Substitutions in a minibinder against an HD domain-containing protein

The target is an HD domain-containing protein from Catenibacterium.

Target sequence: MNVFSGHRIDPLHIKEEDIYLEDIAHALSLLCRGNGHIKYFYSVAQHSLNCAKEAQRRGYSKHVVLSCLFHDASETYMSDLITPIKKQMKEYQVIEDQLLETIFQAFHIQLRSI

Starting binder sequence: QSARERRALLKSRGKKASLLLRERMRRGEEVGEETAAEIVREVFGDDSEEYRELRRNVYYPVLLQIEVANQVRNQ

The predicted pose of the binder on its target:
Amino acid sequence: MNVFSGHRIDPLHIKEEDIYLEDIAHALSLLCRGNGHIKYFYSVAQHSLNCAKEAQRRGYSKHVVLSCLFHDASETYMSDLITPIKKQMKEYQVIEDQLLETIFQAFHIQLRSI
Amino acid sequence: QSARERRALLKSRGKKASLLLRERMRRGEEVGEETAAEIVREVFGDDSEEYRELRRNVYYPVLLQIEVANQVRNQ
């Protein structure tokens, strides 16, 4: 697939070096919440920002705030499936979990001391 | 043709906005919501009603990048 930064990647074998914050930020800003059923456009990026702001307001750690910012970041490469449908697709869930882990590693969410 | 032009404009202005953000951070500037608004104004002009949808589609990616950078910098 071709991403916003101009790179060509294999979405089934995404590595840390394939992941750019610019691509995540661009894609999440154009993905709408509510599967298109919300009357006004409300993006995944807006949602992630709001979740991070709320975590910060509640006094959670920077690690938790970063996790909120990246929680839906796999949608950059896989789009979104509503939960009732996704629950019937075990292979999709495995790929999604692996991709999100790779994204978290790329931004050092669990490796803050590198 | 308008849809094609809007898509091309979003890509070109979005890439310019990301470059401007990286330049500000490289110079050691503090960045925040006001920085995202300033960058959007630089790439689209001062009339906030012109290109409203494209402006927001550049604003939020810039803001997301800023918030990530601010959390990482303080670790």

All structures here, and every shift in binding for better or worse, come from computation and have not been checked by experiment.

The first candidate carries Y60→D in the binder's third helix, where the tyrosine rests against the target's Q46. The substitution is computed to be strongly unfavorable, and the starting design stays. The model cannot place this binder on the target with confidence. Aspartate is short and charged, so it probably cannot replace the broad surface of an aromatic ring.

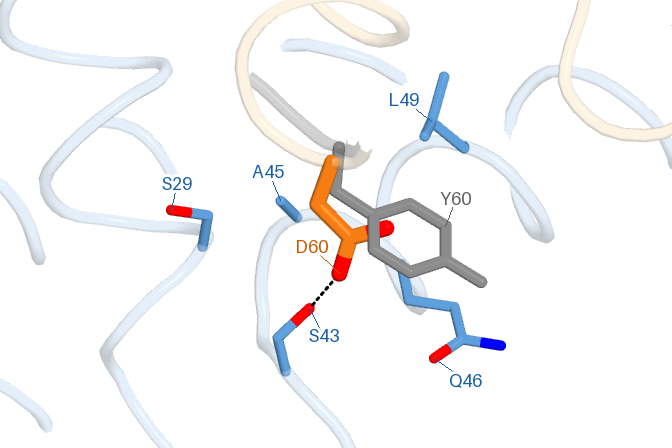
Y60→D near target S29, Q46 and L49, with the old side chain in gray, the new one in orange and target residues in blue. Throughout, dashed lines are the polar contacts of just the one model drawn; a bond that most other predictions lack is treated as absent in the text.

Next comes L10→K in the binder's first helix, where the leucine lies against the target's H26 and L30. By the model, this candidate is far less likely to bind, and it is dropped. Again no reliable binding arrangement emerges. A plausible reason is that lysine brings a charge, which prefers water, up to the target's nonpolar L30.

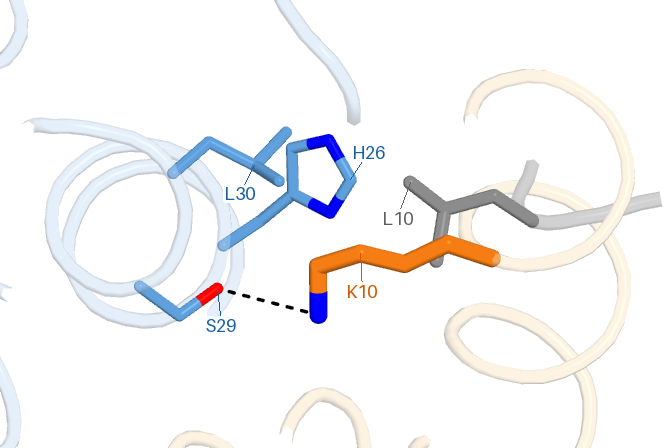
L10→K beside target H26, S29 and L30.

In the binder's third helix, E67→L replaces a glutamate that leans on the target's L49 and L69. The change is computed to be unfavorable, so E67 stays. The leucine keeps target L49 and reaches A52, but both it and the binder's V68 lose touch with target L69. Its shape may disturb the local fit, even though its chemistry suits these nonpolar neighbors.

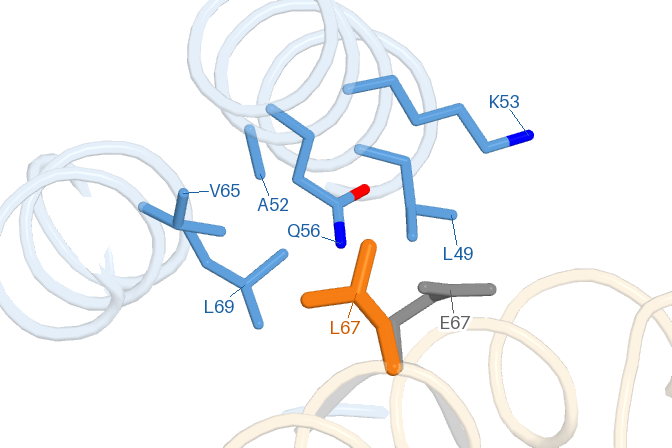
E67→L among target L49, A52, K53, V65 and L69.

One turn earlier in that helix, L64→Y replaces a leucine that touches the target's A25 and L49. This substitution is computed to be favorable, and the candidate becomes the best design so far. The tyrosine lies against target L21, I24, A25, L28 and L69, and forms a hydrogen bond with the backbone of L69. It seems to fill a nonpolar pocket that leucine only partly occupied. Tyrosine suits such a site because its ring can cover hydrocarbon side chains while its hydroxyl pairs with a backbone group.

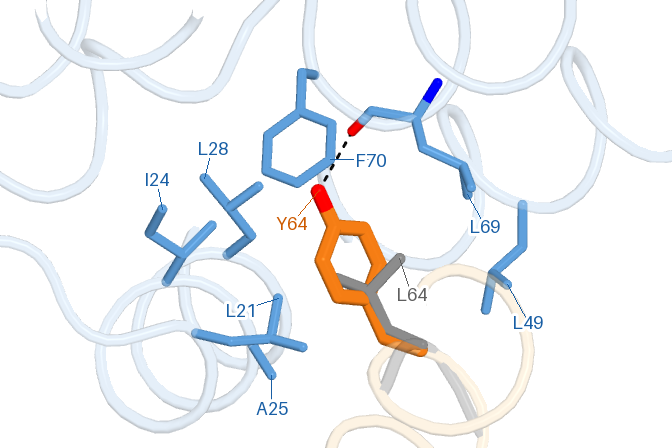
L64→Y with target L21, I24, A25, L28, L49, L69 and F70.

With Y64 in place, the next candidate carries Y60→H. The binder's tyrosine here touches the target's Q46 and L49. The model makes binding much less likely, and Y60 is retained. Histidine still meets target Q46 but no longer touches L49. Its ring is smaller and more polar, so aromatic character alone appears to be insufficient at this position.

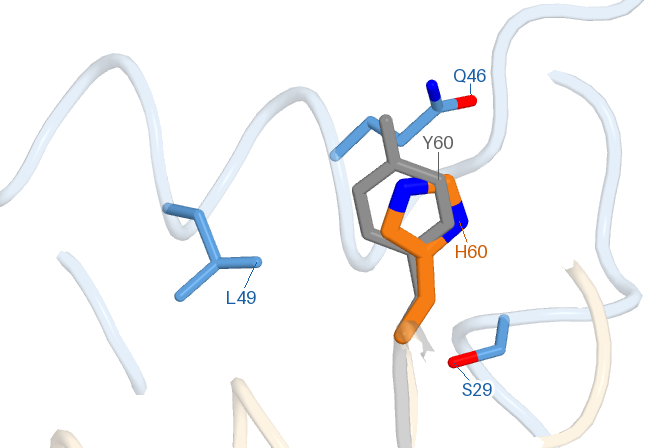
Y60→H beside target S29, Q46 and L49.

Toward the end of the binder's third helix, V72→L replaces a valine that has no lasting contact with the target. By the model, the candidate is more likely to bind, and it takes over as the best design so far, carrying Y64 and L72. The leucine reaches target L66, which the binder's Q75 now touches as well. One extra carbon probably lets the side chain span the gap to a nonpolar partner. Leucine also favors helices more than valine does, which may help.

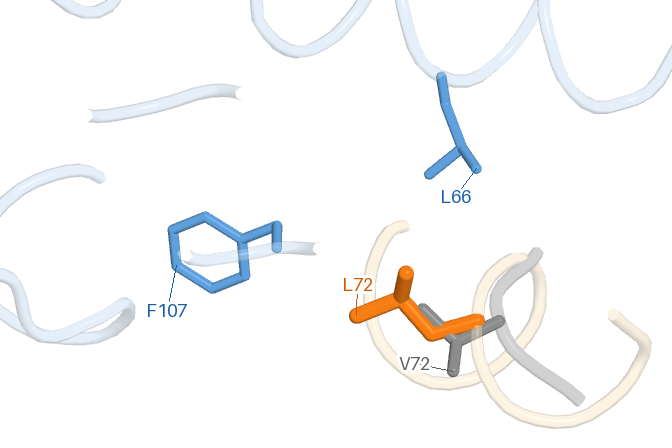
V72→L near target L66 and F107.

Y60→D is now made in this design, where the binder's tyrosine sits against target Q46. The result is computed to be strongly unfavorable, and the candidate is discarded. The aspartate finds no stable partner, the binder shifts on the target, and its Q75 leaves target L66. The gains at positions 64 and 72 do not make up for the missing ring, which may help set how the helix lies.

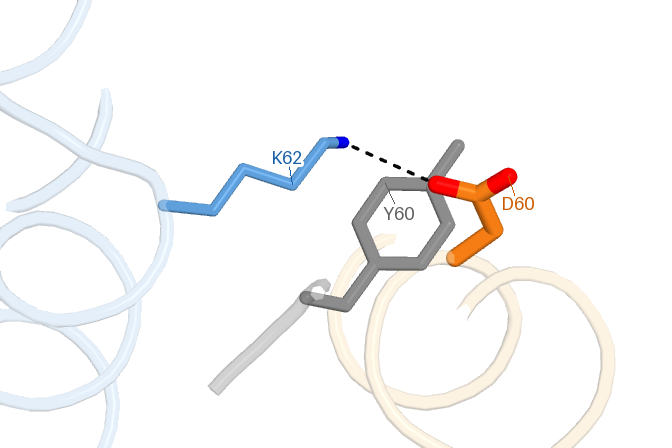
Y60→D near target K62, with the old binder laid onto the new pose.

Back in the binder's first helix, L10→V shortens the leucine that contacts target H26 and L30. Predicted binding is about the same, and the best design so far keeps L10. Valine only grazes target H26, and the binder's Q75 loses target L66. Since the leucine's contacts can be given up so cheaply, the earlier trouble with lysine more likely came from what it added, such as charge, than from lost packing.

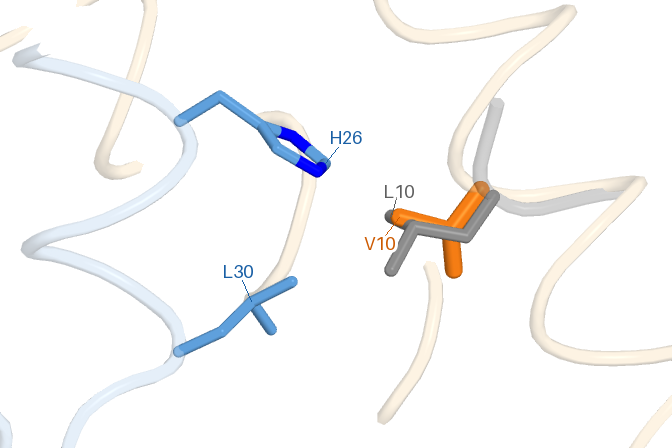
L10→V beside target H26 and L30.

The following candidate makes Y60→H with both Y64 and L72 present, replacing the binder's ring that rests on target Q46. It is far less likely to bind, by the model, and is set aside. Histidine merely brushes target S29 and Q46. The binder's Y64 picks up target A45, but its N74 and Q75 lose K62 and L66, respectively. The smaller ring may seat the helix differently, with effects felt as far away as its end.

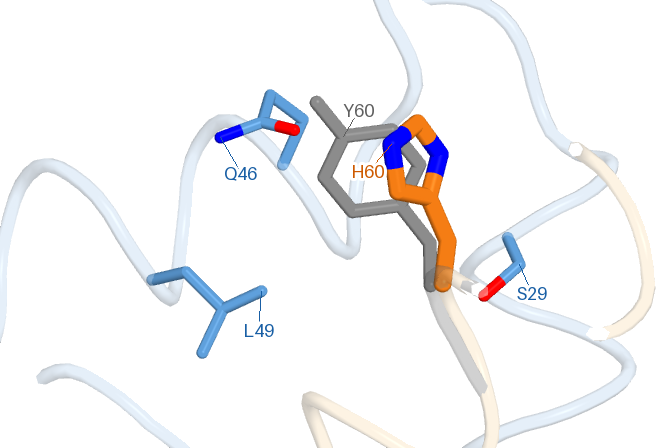
Y60→H with target S29, Q46 and L49.

N57→R changes an asparagine in the binder's third helix that lies against the target's L30. The substitution is computed to be unfavorable and is not kept. Arginine still touches target L30 without gaining a salt bridge, while the binder's Q75 comes away from target L66. As with lysine at position 10, a positive charge beside this target leucine may be a poor match.

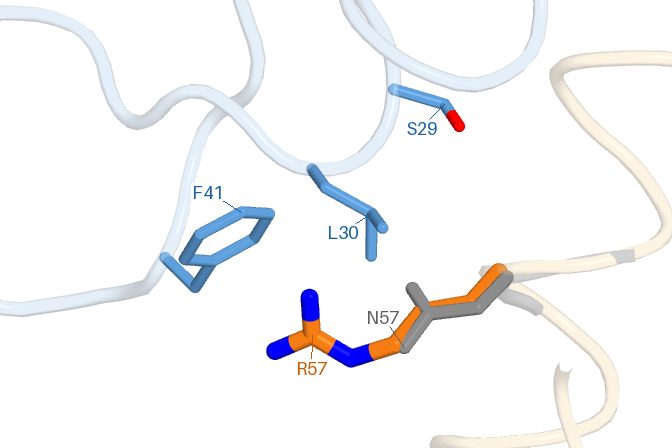
N57→R near target S29, L30 and F41.

Farther along the binder's third helix, Q71→F replaces a glutamine that rests on target V65 and L66. By the model, binding becomes much less likely, so Q71 remains. The phenylalanine keeps both partners and adds target Q56 and L69, so the contacts do not explain the result. A rigid ring may crowd a space that flexible glutamine fits easily. Touching more of the target does not guarantee a better design.

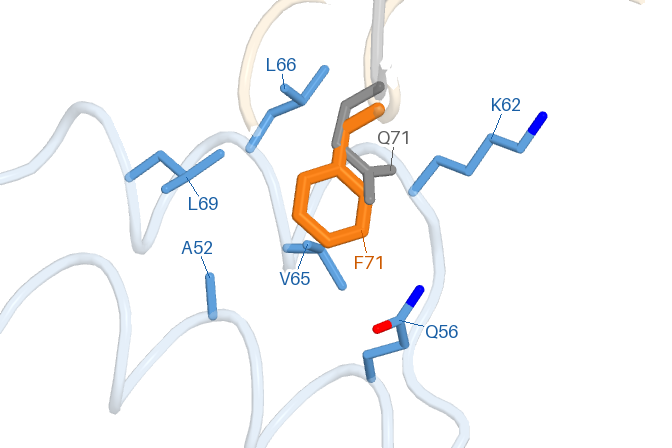
Q71→F among target A52, Q56, K62, V65, L66 and L69.

In the binder's first helix, S18→I replaces a serine that only skims the target's E22. The change is computed to be roughly neutral, and the serine stays. Isoleucine makes no sustained contact with the target, and the binder's Q75 loses target L66. Added nonpolar surface presumably brings little when it has no partner to cover.

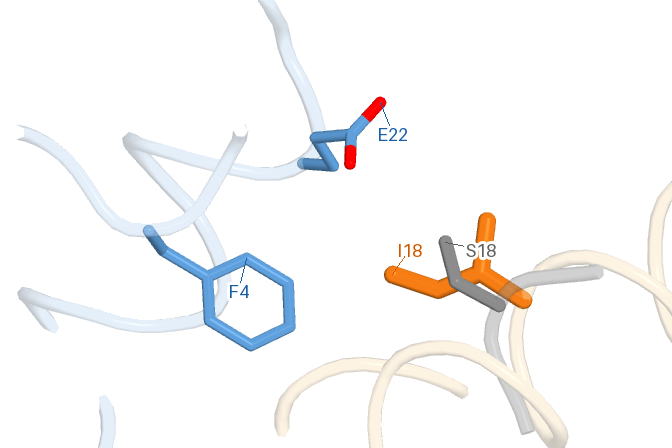
S18→I near target F4 and E22.

Another candidate carries N57→F, at the binder's asparagine that touches target L30. The model finds it about as likely to bind as the best design so far, which stays unchanged. The ring keeps target L30 and reaches F41, but the binder's L10 loses target H26 and L30. One set of contacts may simply be traded for another. The position tolerates a large uncharged side chain, which suggests that size alone was not arginine's problem.

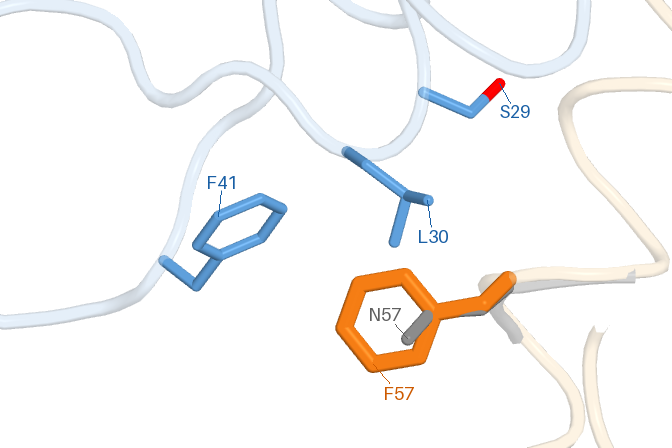
N57→F with target S29, L30 and F41.

Y64→R replaces the binder's tyrosine that contacts target L21, I24, A25, L28, L49 and L69 and hydrogen-bonds to the L69 backbone. This is computed to be strongly unfavorable, and Y64 is retained. No dependable model of the complex results. Although arginine is long and can donate hydrogen bonds, it would have to bury a charge among nonpolar side chains, probably at a heavy cost.

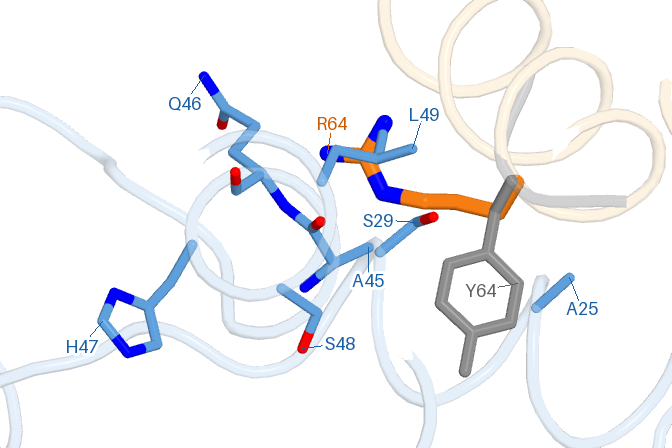
Y64→R near target A25, S29, A45, Q46 and L49, with the variant laid onto the earlier design's pose.

Next door in the binder, Q65→G removes a side chain that lies across target L21, E22 and A25. The candidate is less likely to bind, by the model, and is dropped. Glycine keeps only a faint contact with target L21, although the binder's Y64 gains target A45. The lost packing is a likely cause, and glycine's flexibility may also loosen the helix.

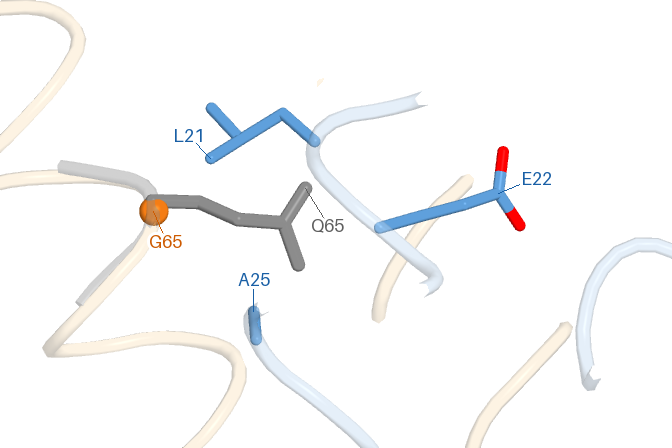
Q65→G beside target L21, E22 and A25.

E67→V replaces the binder's glutamate that meets target L49 and L69. The computed effect is negligible, and E67 stays. Valine holds both contacts, while the binder's Q75 loses target L66. The negative charge therefore seems dispensable. Leucine, tried in an earlier design, lost target L69 and fared worse, so keeping that contact may matter more than the side chain's polarity.

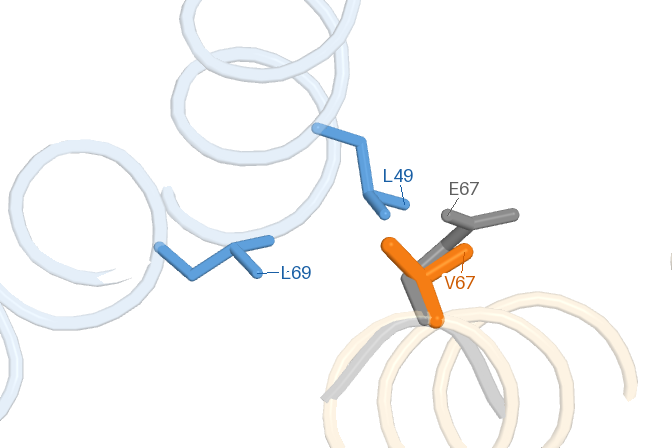
E67→V next to target L49 and L69.

P61→S replaces a proline within the binder's third helix that touches target A25, H26 and S29. The substitution is computed to be favorable, giving a new best design so far with S61, Y64 and L72. Serine itself touches only target A25. Elsewhere, the binder's N57 gains a backbone hydrogen bond to target S29, its K15 meets target S5 and its Y64 meets target A45, while its Q75 leaves target L66. Proline lacks the backbone NH that normally bonds to the preceding helical turn, so removing it may let the helix settle more comfortably against the target.

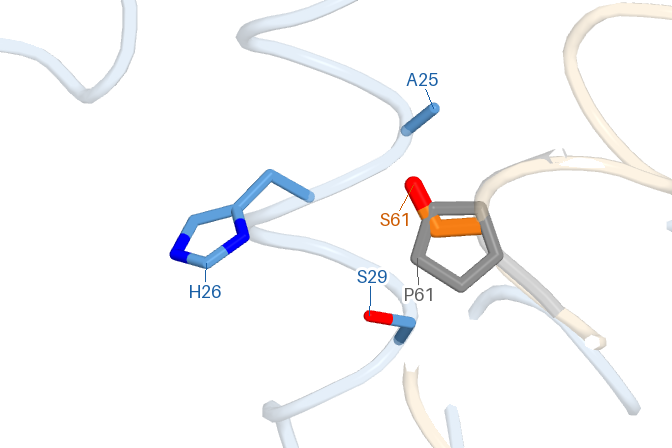
P61→S beside target A25, H26 and S29.

In the binder's first helix, R22→A removes an arginine that forms a salt bridge with the target's E22. Predicted binding hardly changes, and the arginine is retained. Alanine has no persistent contact with the target, so the salt bridge appears to contribute little. Charge pairs often gain little over what each partner would get from water.

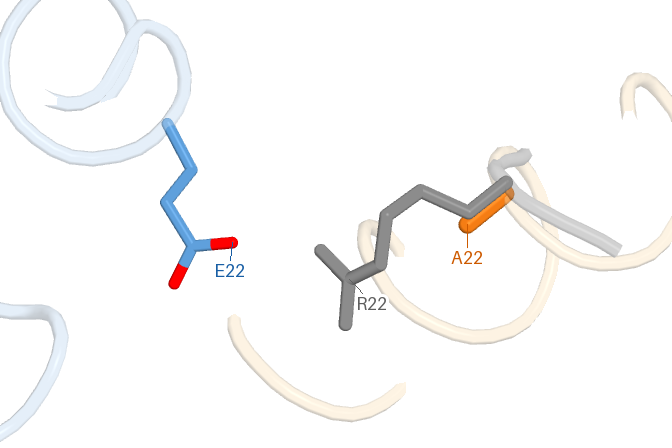
R22→A opposite target E22.

At the end of the binder's third helix, N74→R replaces an asparagine that rests against the target's K62. By the model, binding is about equally likely, and N74 stays. Arginine makes only glancing contact with that lysine. At this edge of the interface, the two flexible side chains can probably keep their positive charges apart.

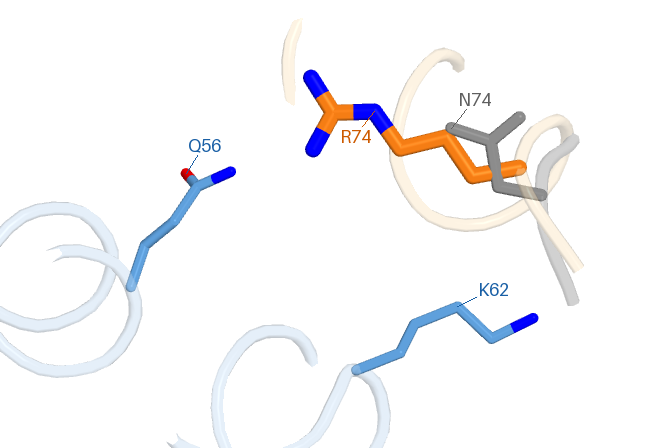
N74→R near target Q56 and K62.

The best design overall combines P61→S, L64→Y and V72→L. By the model, it is far more likely to bind than the starting design, and its interface is predicted with confidence.

Final binder sequence: QSARERRALLKSRGKKASLLLRERMRRGEEVGEETAAEIVREVFGDDSEEYRELRRNVYYSVLYQIEVANQLRNQ

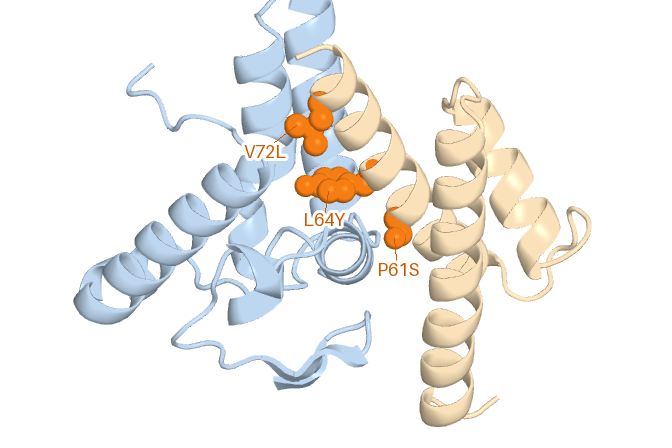
The final complex, with the target in pale blue, the binder in pale orange and the side chains that differ from the start as orange spheres.

The predictions favor a binder whose third helix carries the interface along the target's nonpolar helical surface. At binder position 64 they favor tyrosine, which fills the pocket around target L21, I24, A25, L28, L49 and L69 and bonds to the L69 backbone. At position 60 they favor keeping tyrosine against target Q46 and L49, since neither aspartate nor histidine can stand in. Position 72 does better with a leucine that reaches target L66, and position 61 with serine in place of proline. Glutamine is preferred to glycine at 65 and to phenylalanine at 71, while 67 accepts glutamate or valine, both of which stay on target L49 and L69.

The predictions also argue against a positive charge in the pocket at binder position 64, or beside target L30 at positions 10 and 57. Uncharged replacements tried at those latter two sites make little difference, as do the substitutions at 18, 22 and 74. Overall, the model favors well-fitted packing from an uninterrupted helix, and shows little need for the salt bridge to target E22.